The target is the PRC barrel domain of ribosome maturation factor RimM from Thermobifida fusca.

Target sequence: PDEFHDHELIGLRVETVDGEAVGEVVDVLHHAQDMLVVSGEKGSEVLVPFVRELVPDVDTAAGRVVIDPPPGL

Starting nanobody, numbered sequentially along the chain: QVQLVESGGGLVRTGGSLRLSCAASGSIDSGYLFKWYRQAPGLQREWIATIFSSGRAHYASSVEGRFTGSRENEETVYLYLNNLEPEDTAVYYCEVRNIYNGVSYWGQGTQVTVSS

This is the structural model for those sequences.
Amino acid sequence: PDEFHDHELIGLRVETVDGEAVGEVVDVLHHAQDMLVVSGEKGSEVLVPFVRELVPDVDTAAGRVVIDPPPGL
Amino acid sequence: QVQLVESGGGLVRTGGSLRLSCAASGSIDSGYLFKWYRQAPGLQREWIATIFSSGRAHYASSVEGRFTGSRENEETVYLYLNNLEPEDTAVYYCEVRNIYNGVSYWGQGTQVTVSS
């Protein structure tokens, strides 16, 4: 995360741009690119690359991250 | 190759507590998660907890508030089972999964039996 420390992102709720709930950020991985680990329902996990195109908004005051997954993911 | 060993199961009375452990042998790094499952006779295996490399843990609603997961180090996790009820009787399994490629390794399971 270029503008955020990992601990500022962990715990934020994750929604799509349409307002659909996805889950919660539970980890940030720093390998080939920065990745948000999002934990959803029933023990599911989704990796979201932490780039502006896929994560257009991060609002730590509101406790929210907005993602914009491409159609047909 | 990763091998997992669960331990800590046993017989306990209702209201009792147990600590399960899952120890991985082999190379494990921050790209691996630990997951706990249980399977009671005649039922499907149920996810109950995930422990992330961050140390954060998430739980199924059926156990939240009673079970606590913790990570001792990169290769070992615990699951503290508190306020046990007969419905918690099951074989408890540990899975470690590489989050990037989805490859999983499983332990043999450890039996937990809760008597009334």

All structures and outcomes here come from computation, with nothing measured in an assay.

## Variant 1: S53W/Y100F

What's the verdict on S53W/Y100F?

Result: Favourable, with better predicted binding than the starting design. In the binder's CDR2, Ser53 hydrogen-bonds to target Asp27, and Trp53 does so through its backbone. In CDR3, Phe100 lies against target Leu29, His31 and Leu47 just as Tyr100 does, suggesting that this largely nonpolar patch has no need of a hydroxyl. Binder Ser30 also gains a hydrogen bond to target His31. Neither mutation can be credited alone, and both enter the running best.

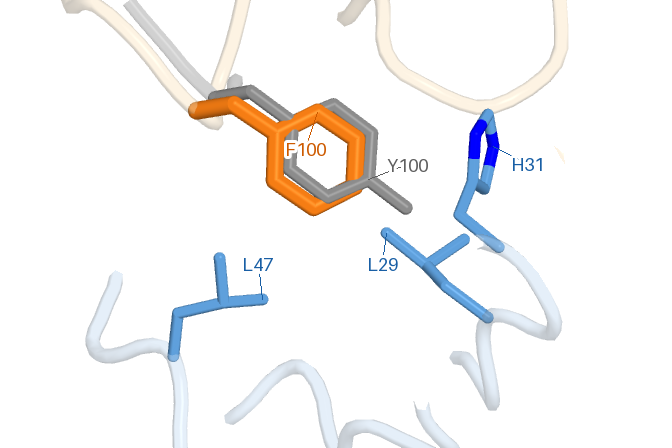
Y100F beside target Leu29, His31 and Leu47, with the old side chain gray, the new one orange and target residues blue. Dashes in these pictures mark polar contacts in a single prediction; the text follows the consensus of the predictions, so the two can differ.

## Variant 2: G31L/R97L

Does the G31L/R97L variant lose affinity for the target?

Result: Yes, predicted affinity falls sharply, and no reliable pose emerges. In the running best, the binder's CDR1 Gly31 only grazes target His31, while CDR3 Arg97 forms a salt bridge with target Glu45. Leucine cannot replace that charge pairing, and added bulk at 31 may also interfere. Both mutations are dropped.

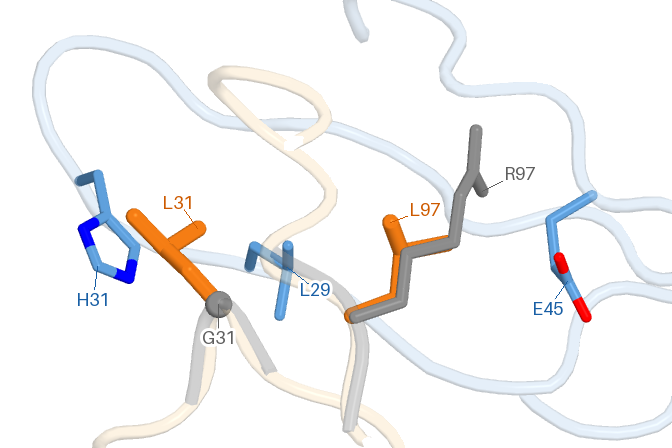
G31L/R97L laid onto the earlier pose, with target Leu29, His31 and Glu45.

## Variant 3: F52W/R56T

Predict the outcome of F52W/R56T on complex formation with the target.

Result: Complex formation is predicted to be disfavoured. In CDR2, Trp52 keeps the contacts of Phe52 with target Val26, Ser39 and Glu45, adding Val37 and Gly43. Thr56, however, gives up Arg56's salt bridge to target Glu24 and hardly reaches Ile10 and Val26. Binder His58 also stops packing against target Val26 and Ser39. The larger ring apparently fails to offset these losses, so the running best stands.

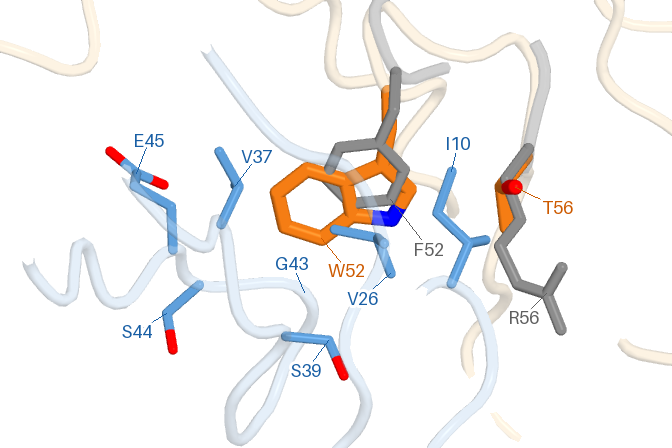
F52W/R56T with target Ile10, Val26, Val37, Ser39 and Glu45.

## Variant 4: F52H/R56Y

What's the verdict on F52H/R56Y?

Result: Strongly unfavourable in the prediction, which finds no dependable binding arrangement. Histidine puts a more polar ring where binder Phe52 meets target Val26, Ser39 and Glu45. Tyrosine removes the charge that binder Arg56 pairs with target Glu24. Either could matter, and neither is kept.

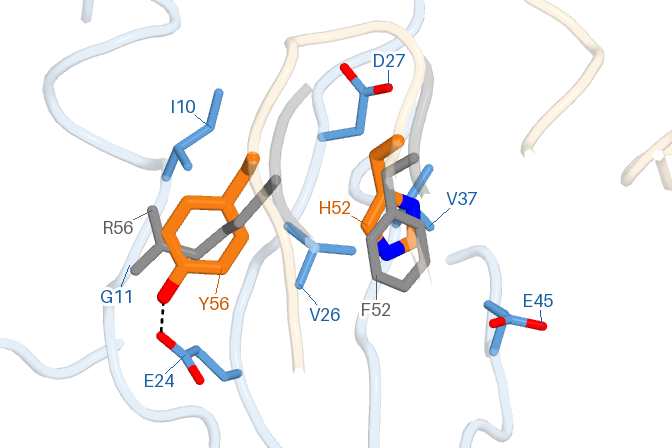
F52H/R56Y with target Ile10, Glu24, Val26, Asp27 and Glu45.

## Variant 5: F52S/R56Y

Does the F52S/R56Y variant lose affinity for the target?

Result: No, it is predicted to gain affinity and becomes the running best. Binder Ser52 trades the ring's packing on target Ser39 and Glu45 for hydrogen bonds to Asp27 and the Val26 backbone. Binder Tyr56 covers target Ile10 and Val26, though the salt bridge is gone.

Binder Ser54 and His58 rearrange their hydrogen bonds, gaining ones to target Asp27 and the Ser39 backbone while losing ones to the Val26 backbone and Glu24, respectively. Binder Leu33 now reaches target Val37. Only position 52 differs from variant 4, so alongside Tyr56, serine is much preferred to histidine, probably because it lets CDR2 settle against the target strand.

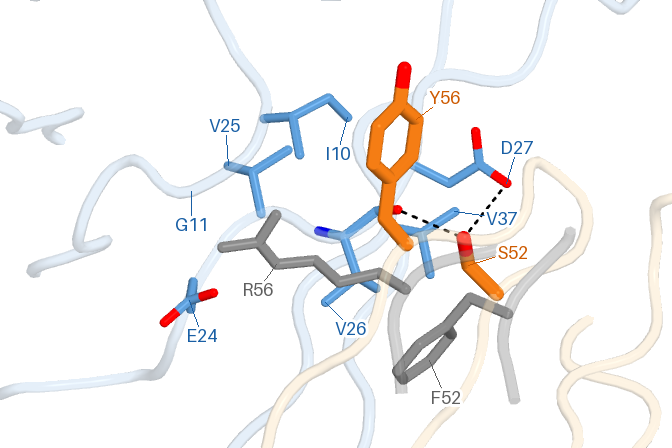
F52S/R56Y with target Ile10, Glu24, Val26 and Asp27.

## Variant 6: S52M

Predict the outcome of S52M on complex formation with the target.

Result: Complex formation is predicted to be strongly disfavoured. Binder Met52 still touches target Val26 and Asp27 but makes neither of serine's hydrogen bonds. The backbones of binder Trp53 and Ser54 also lose their bonds to Asp27, and binder Leu33 leaves target Val37. The longer side chain seems to unseat the loop, despite some new packing by binder Tyr56 and His58. Ser52 stays.

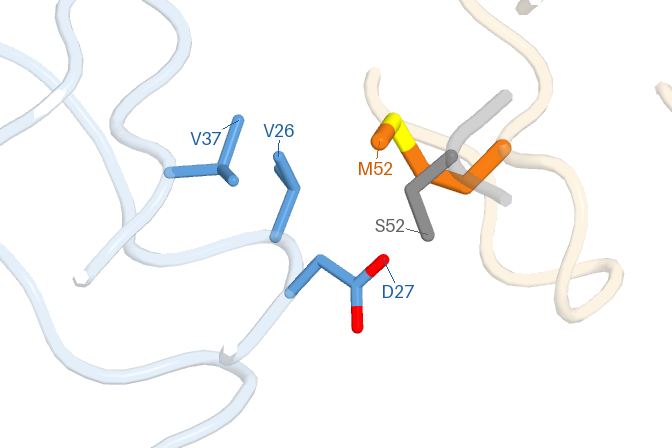
S52M with target Val26, Asp27 and Val37.

## Variant 7: S52T

What's the verdict on S52T?

Result: Unfavourable, with much weaker predicted binding. Binder Thr52 retains a hydrogen bond to target Asp27 but loses the one to the Val26 backbone. Binder Trp53 loses its bond to Asp27, while binder Leu33 and Tyr56 come away from target Val37 and Val26, respectively. Even one extra methyl group appears to disturb the close fit, so serine is retained.

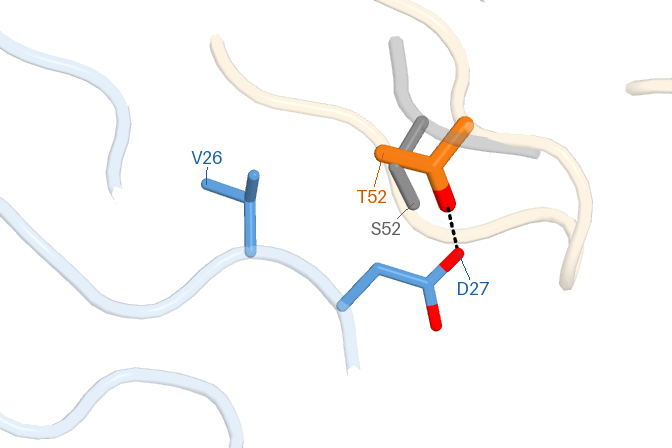
S52T with target Val26 and Asp27.

## Variant 8: T50E/S54I

Does the T50E/S54I variant lose affinity for the target?

Result: Yes, the predicted loss is large, and the binder cannot be placed with confidence. In CDR2, Thr50 only brushes target Ser39, whereas Ser54 bonds to target Asp27 through both backbone and side chain. Isoleucine lacks that hydroxyl, and glutamate brings negative charge toward an already acidic face. Both are plausible causes, and the pair is discarded.

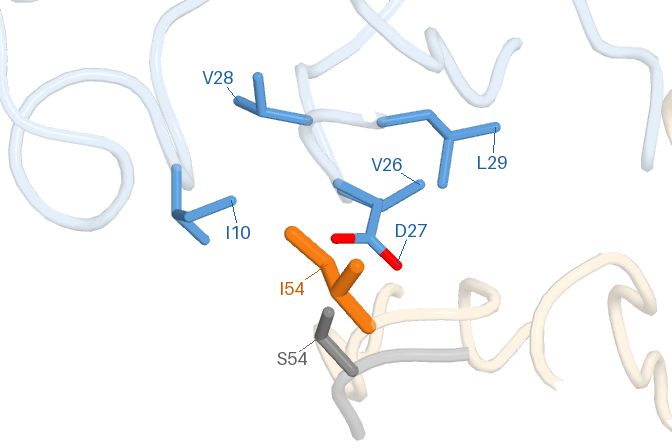
S54I laid onto the earlier pose, with target Val26, Asp27 and Leu29.

## Variant 9: R97L

Predict the outcome of R97L on complex formation with the target.

Result: Complex formation is predicted to suffer greatly, with no trustworthy pose. Binder Arg97 both rests against target Glu45 and forms a salt bridge with it, which the shorter, uncharged leucine cannot do. Unlike variant 2, this isolates the mutation and points to the charge pair as an anchor. Arg97 stays.

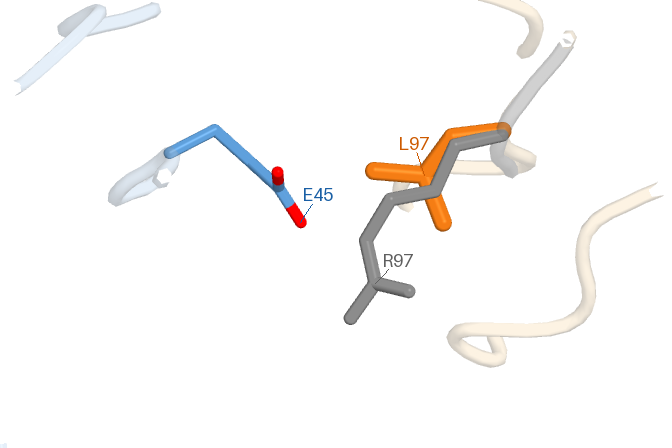
R97L laid onto the earlier pose, beside target Glu45.

## Variant 10: S52L/S54D

What's the verdict on S52L/S54D?

Result: Unfavourable, with far weaker predicted binding in a different pose. The two binder serines leave their hydrogen-bonding site at target Val26 and Asp27. Leu52 instead meets target His31 and Met35, and Asp54 hydrogen-bonds to that same histidine. Bulk at 52 and repulsion from target Asp27 could each drive the move. The running best is unchanged.

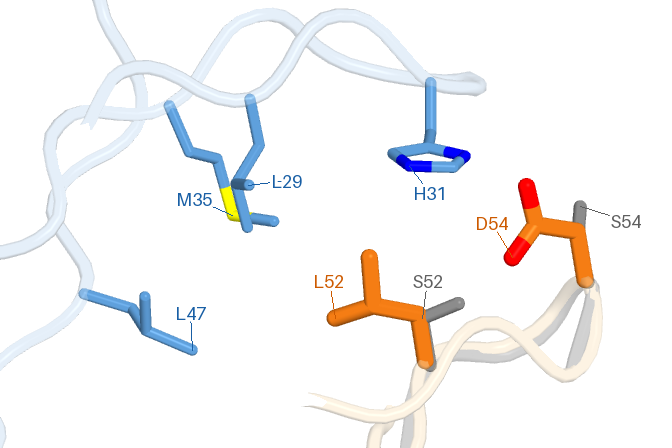
S52L/S54D, with the old binder laid onto the new pose near target Leu29, His31, Met35 and Leu47.

## Variant 11: S52N/H58T

Does the S52N/H58T variant lose affinity for the target?

Result: Yes, much of the predicted affinity is lost, and the pose is uncertain. In CDR2, His58 lies across target Glu24, Ser39 and Gly40, hydrogen-bonding to both the side chain and backbone of Ser39. Threonine is probably too short to do the same, while asparagine may crowd binder Ser52's place beside target Val26 and Asp27. Neither mutation is kept.

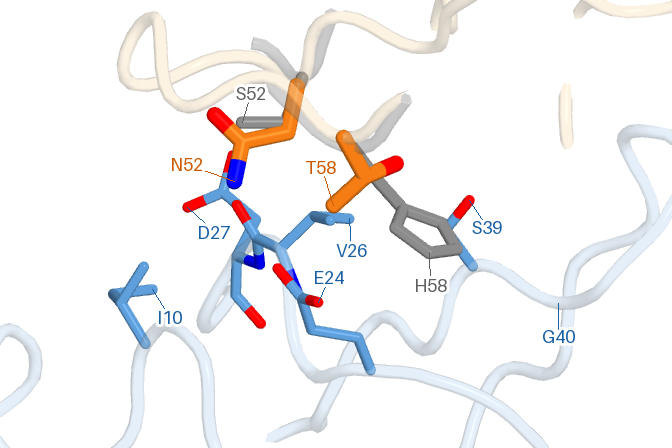
S52N/H58T laid onto the earlier pose, with target Glu24, Val26, Asp27, Ser39 and Gly40.

## Variant 12: I99G

Predict the outcome of I99G on complex formation with the target.

Result: Complex formation is predicted to be heavily disfavoured. In CDR3, Ile99 packs against target Val37, Glu45 and Leu47. Gly99 instead makes a backbone-to-backbone hydrogen bond with that leucine, and binder Phe100 picks up target Met35. These gains seem a poor exchange for a hydrophobic side chain, and glycine may also loosen the loop. Ile99 stays.

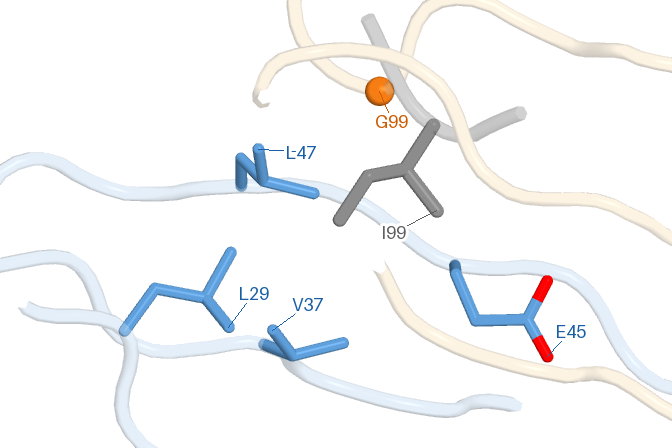
I99G with target Leu29, Val37, Glu45 and Leu47.

## Variant 13: S30D

What's the verdict on S30D?

Result: Favourable, as predicted binding improves. In the running best, CDR1 Ser30 makes only glancing contact with target Leu29 and His31. Asp30 packs against both and hydrogen-bonds to the histidine, while binder Ser54 regains its bond to the target's Val26 backbone. The carboxylate probably suits this spot because it faces a hydrogen-bond donor rather than another acid. S30D joins the running best.

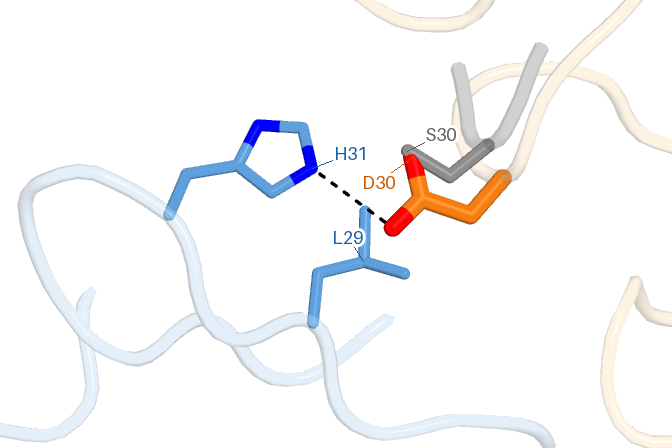
S30D with target Leu29 and His31.

## Variant 14: D30S/S52K

Does the D30S/S52K variant lose affinity for the target?

Result: Yes, predicted affinity drops steeply, with no convincing pose. Reverting binder Asp30 removes the carboxylate that bonds to target His31, but earlier designs dock with Ser30, so suspicion falls mainly on Lys52. Its charge might seem to suit target Asp27, yet it is probably too long for the space where serine bonds to the Val26 backbone. The running best stands.

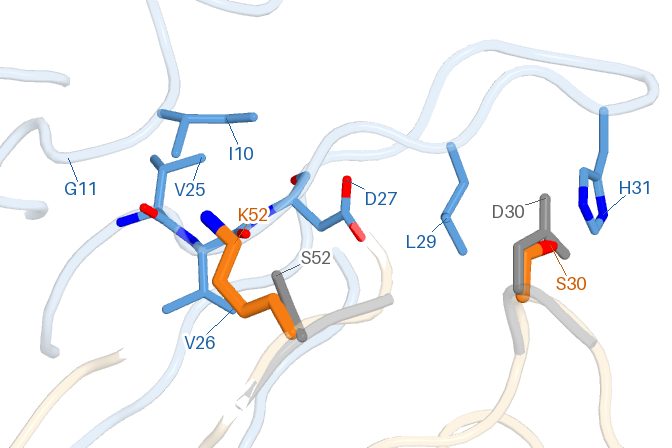
D30S/S52K laid onto the earlier pose, with target Val26, Asp27, Leu29 and His31.

## Variant 15: S52N/I99T

Predict the outcome of S52N/I99T on complex formation with the target.

Result: Complex formation is predicted to be much less favourable. Binder Asn52 preserves the hydrogen bond to the target's Val26 backbone but no longer packs against that residue. Binder Thr99, smaller and more polar than isoleucine, keeps target Leu47 and loses Val37 and Glu45. As with Met52 and Thr52, binder Trp53 loses its bond to target Asp27 and binder Leu33 leaves Val37. Both loops may contribute to the loss, and neither mutation is kept.

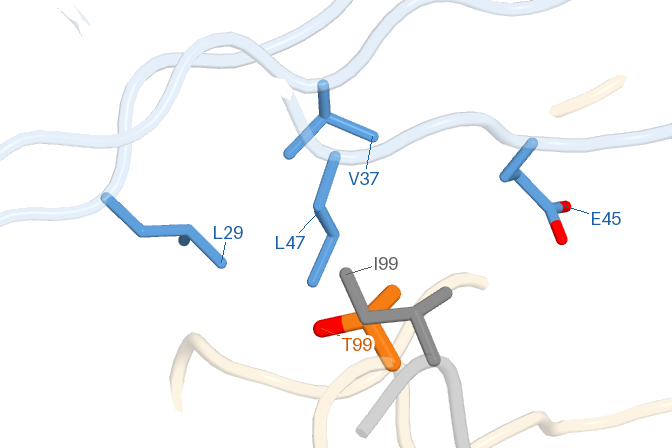
I99T with target Leu29, Val37, Glu45 and Leu47.

## Variant 16: S52D/H58I

What's the verdict on S52D/H58I?

Result: Very unfavourable for predicted binding, and no pose is well supported. Replacing binder Ser52 with aspartate would put a negative charge beside target Asp27. Isoleucine's side chain cannot make the hydrogen bonds that binder His58 now forms with target Glu24 and Ser39. The two effects cannot be separated, and the running best holds.

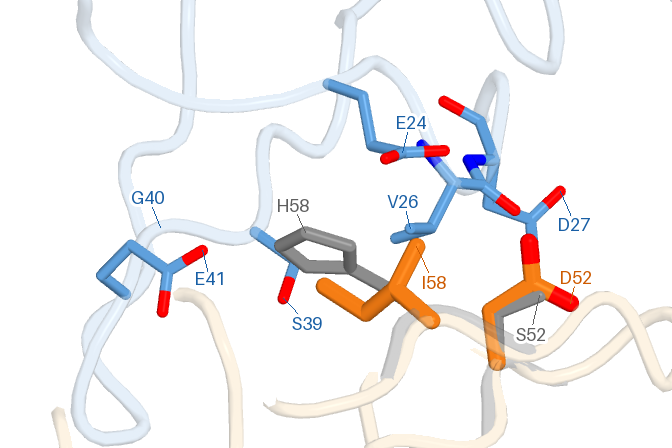
S52D/H58I laid onto the earlier pose, with target Glu24, Val26, Asp27 and Ser39.

## Variant 17: I99V/F100I

Does the I99V/F100I variant lose affinity for the target?

Result: No, predicted affinity is about the same. Binder Val99 keeps isoleucine's contacts with target Glu45 and Leu47 but lets go of Val37. Binder Ile100 only skims target Leu29, His31 and Leu47, where Phe100 packs. The reduced contact does not explain the level outcome, though keeping both side chains hydrophobic may be enough. With no gain, the running best stays.

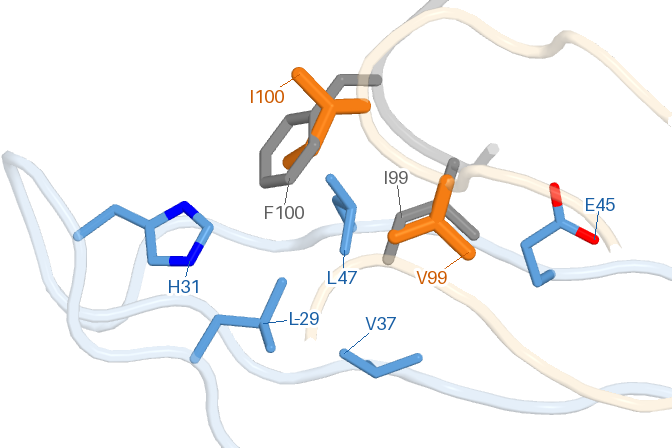
I99V/F100I with target Leu29, His31, Val37, Glu45 and Leu47.

## Variant 18: S54K/I99E

Predict the outcome of S54K/I99E on complex formation with the target.

Result: Complex formation is predicted to be strongly disfavoured, with no reliable placement of the binder. Lysine replaces the compact binder Ser54, which hydrogen-bonds to target Asp27 and the Val26 backbone. Glutamate in place of binder Ile99 would press a charge against target Val37 and Leu47, next to the like-charged Glu45. Either could disrupt the interface, and both are dropped.

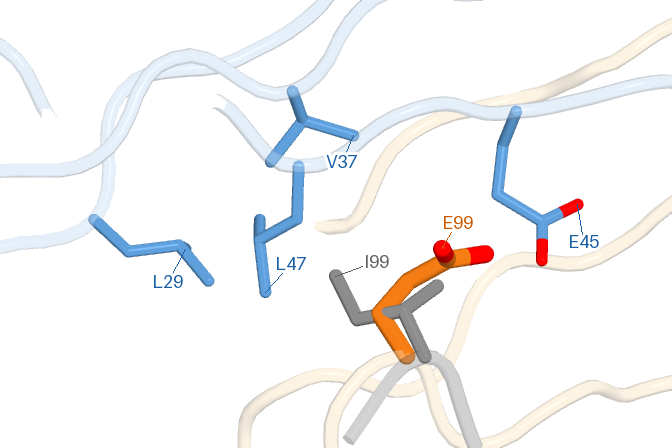
I99E laid onto the earlier pose, with target Val37, Glu45 and Leu47.

## Variant 19: D30E/S52E

What's the verdict on D30E/S52E?

Result: Unfavourable, with far weaker predicted binding and an unresolved pose. Binder Glu30 keeps the charge of Asp30 but lengthens the side chain facing target Leu29 and His31. Binder Glu52 brings both bulk and negative charge to serine's site at target Val26 and Asp27. The second looks the likelier cause, although it is not isolated here. The running best is unchanged.

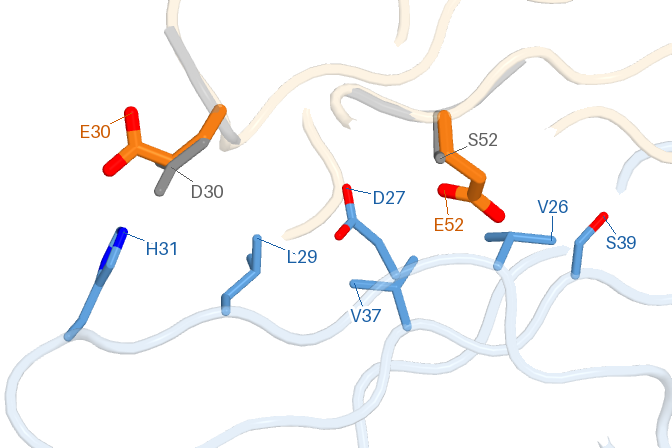
D30E/S52E laid onto the earlier pose, with target Val26, Asp27, Leu29 and His31.

## The overall best design

Variant 13 is the overall best, carrying S30D/F52S/S53W/R56Y/Y100F. It is predicted to bind far better than the starting design, with a confidently modelled interface.

Final sequence: QVQLVESGGGLVRTGGSLRLSCAASGSIDDGYLFKWYRQAPGLQREWIATISWSGYAHYASSVEGRFTGSRENEETVYLYLNNLEPEDTAVYYCEVRNIFNGVSYWGQGTQVTVSS

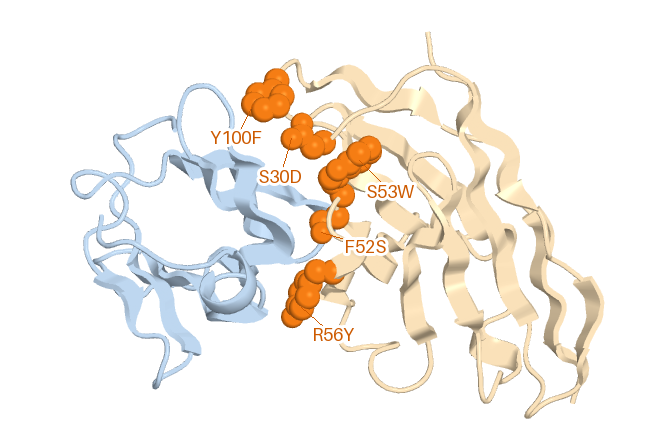
The whole final complex, with the target pale blue, the binder pale orange and side chains that differ from the start as orange spheres.

The predictions favour a CDR2 that hydrogen-bonds closely to target Val26 and Asp27, using serines at binder positions 52 and 54 and the backbone of Trp53. Beside them, aromatic Tyr56 covers target Ile10, Gly11 and Val26 and bonds to Glu24, while binder His58 bonds to target Glu24 and Ser39. The evidence is firmest for Ser52, since positions 53, 54, 56 and 58 change only in combination.

Target Glu45 calls for positive charge, supplied by binder Arg97 and the untested Lys35. The patch of target Leu29, Val37 and Leu47 favours hydrophobic side chains at binder positions 99 and 100, with some latitude in size. Target His31 is well served by aspartate at binder position 30.

The predictions argue against enlarging Ser52 alongside Tyr56, even to threonine, against replacing Arg97 with leucine, and against stripping position 99 of its hydrophobic side chain. Paired mutations also caution against bulky replacements for Ser54, removing His58, and placing acids opposite target Asp27 or Glu45.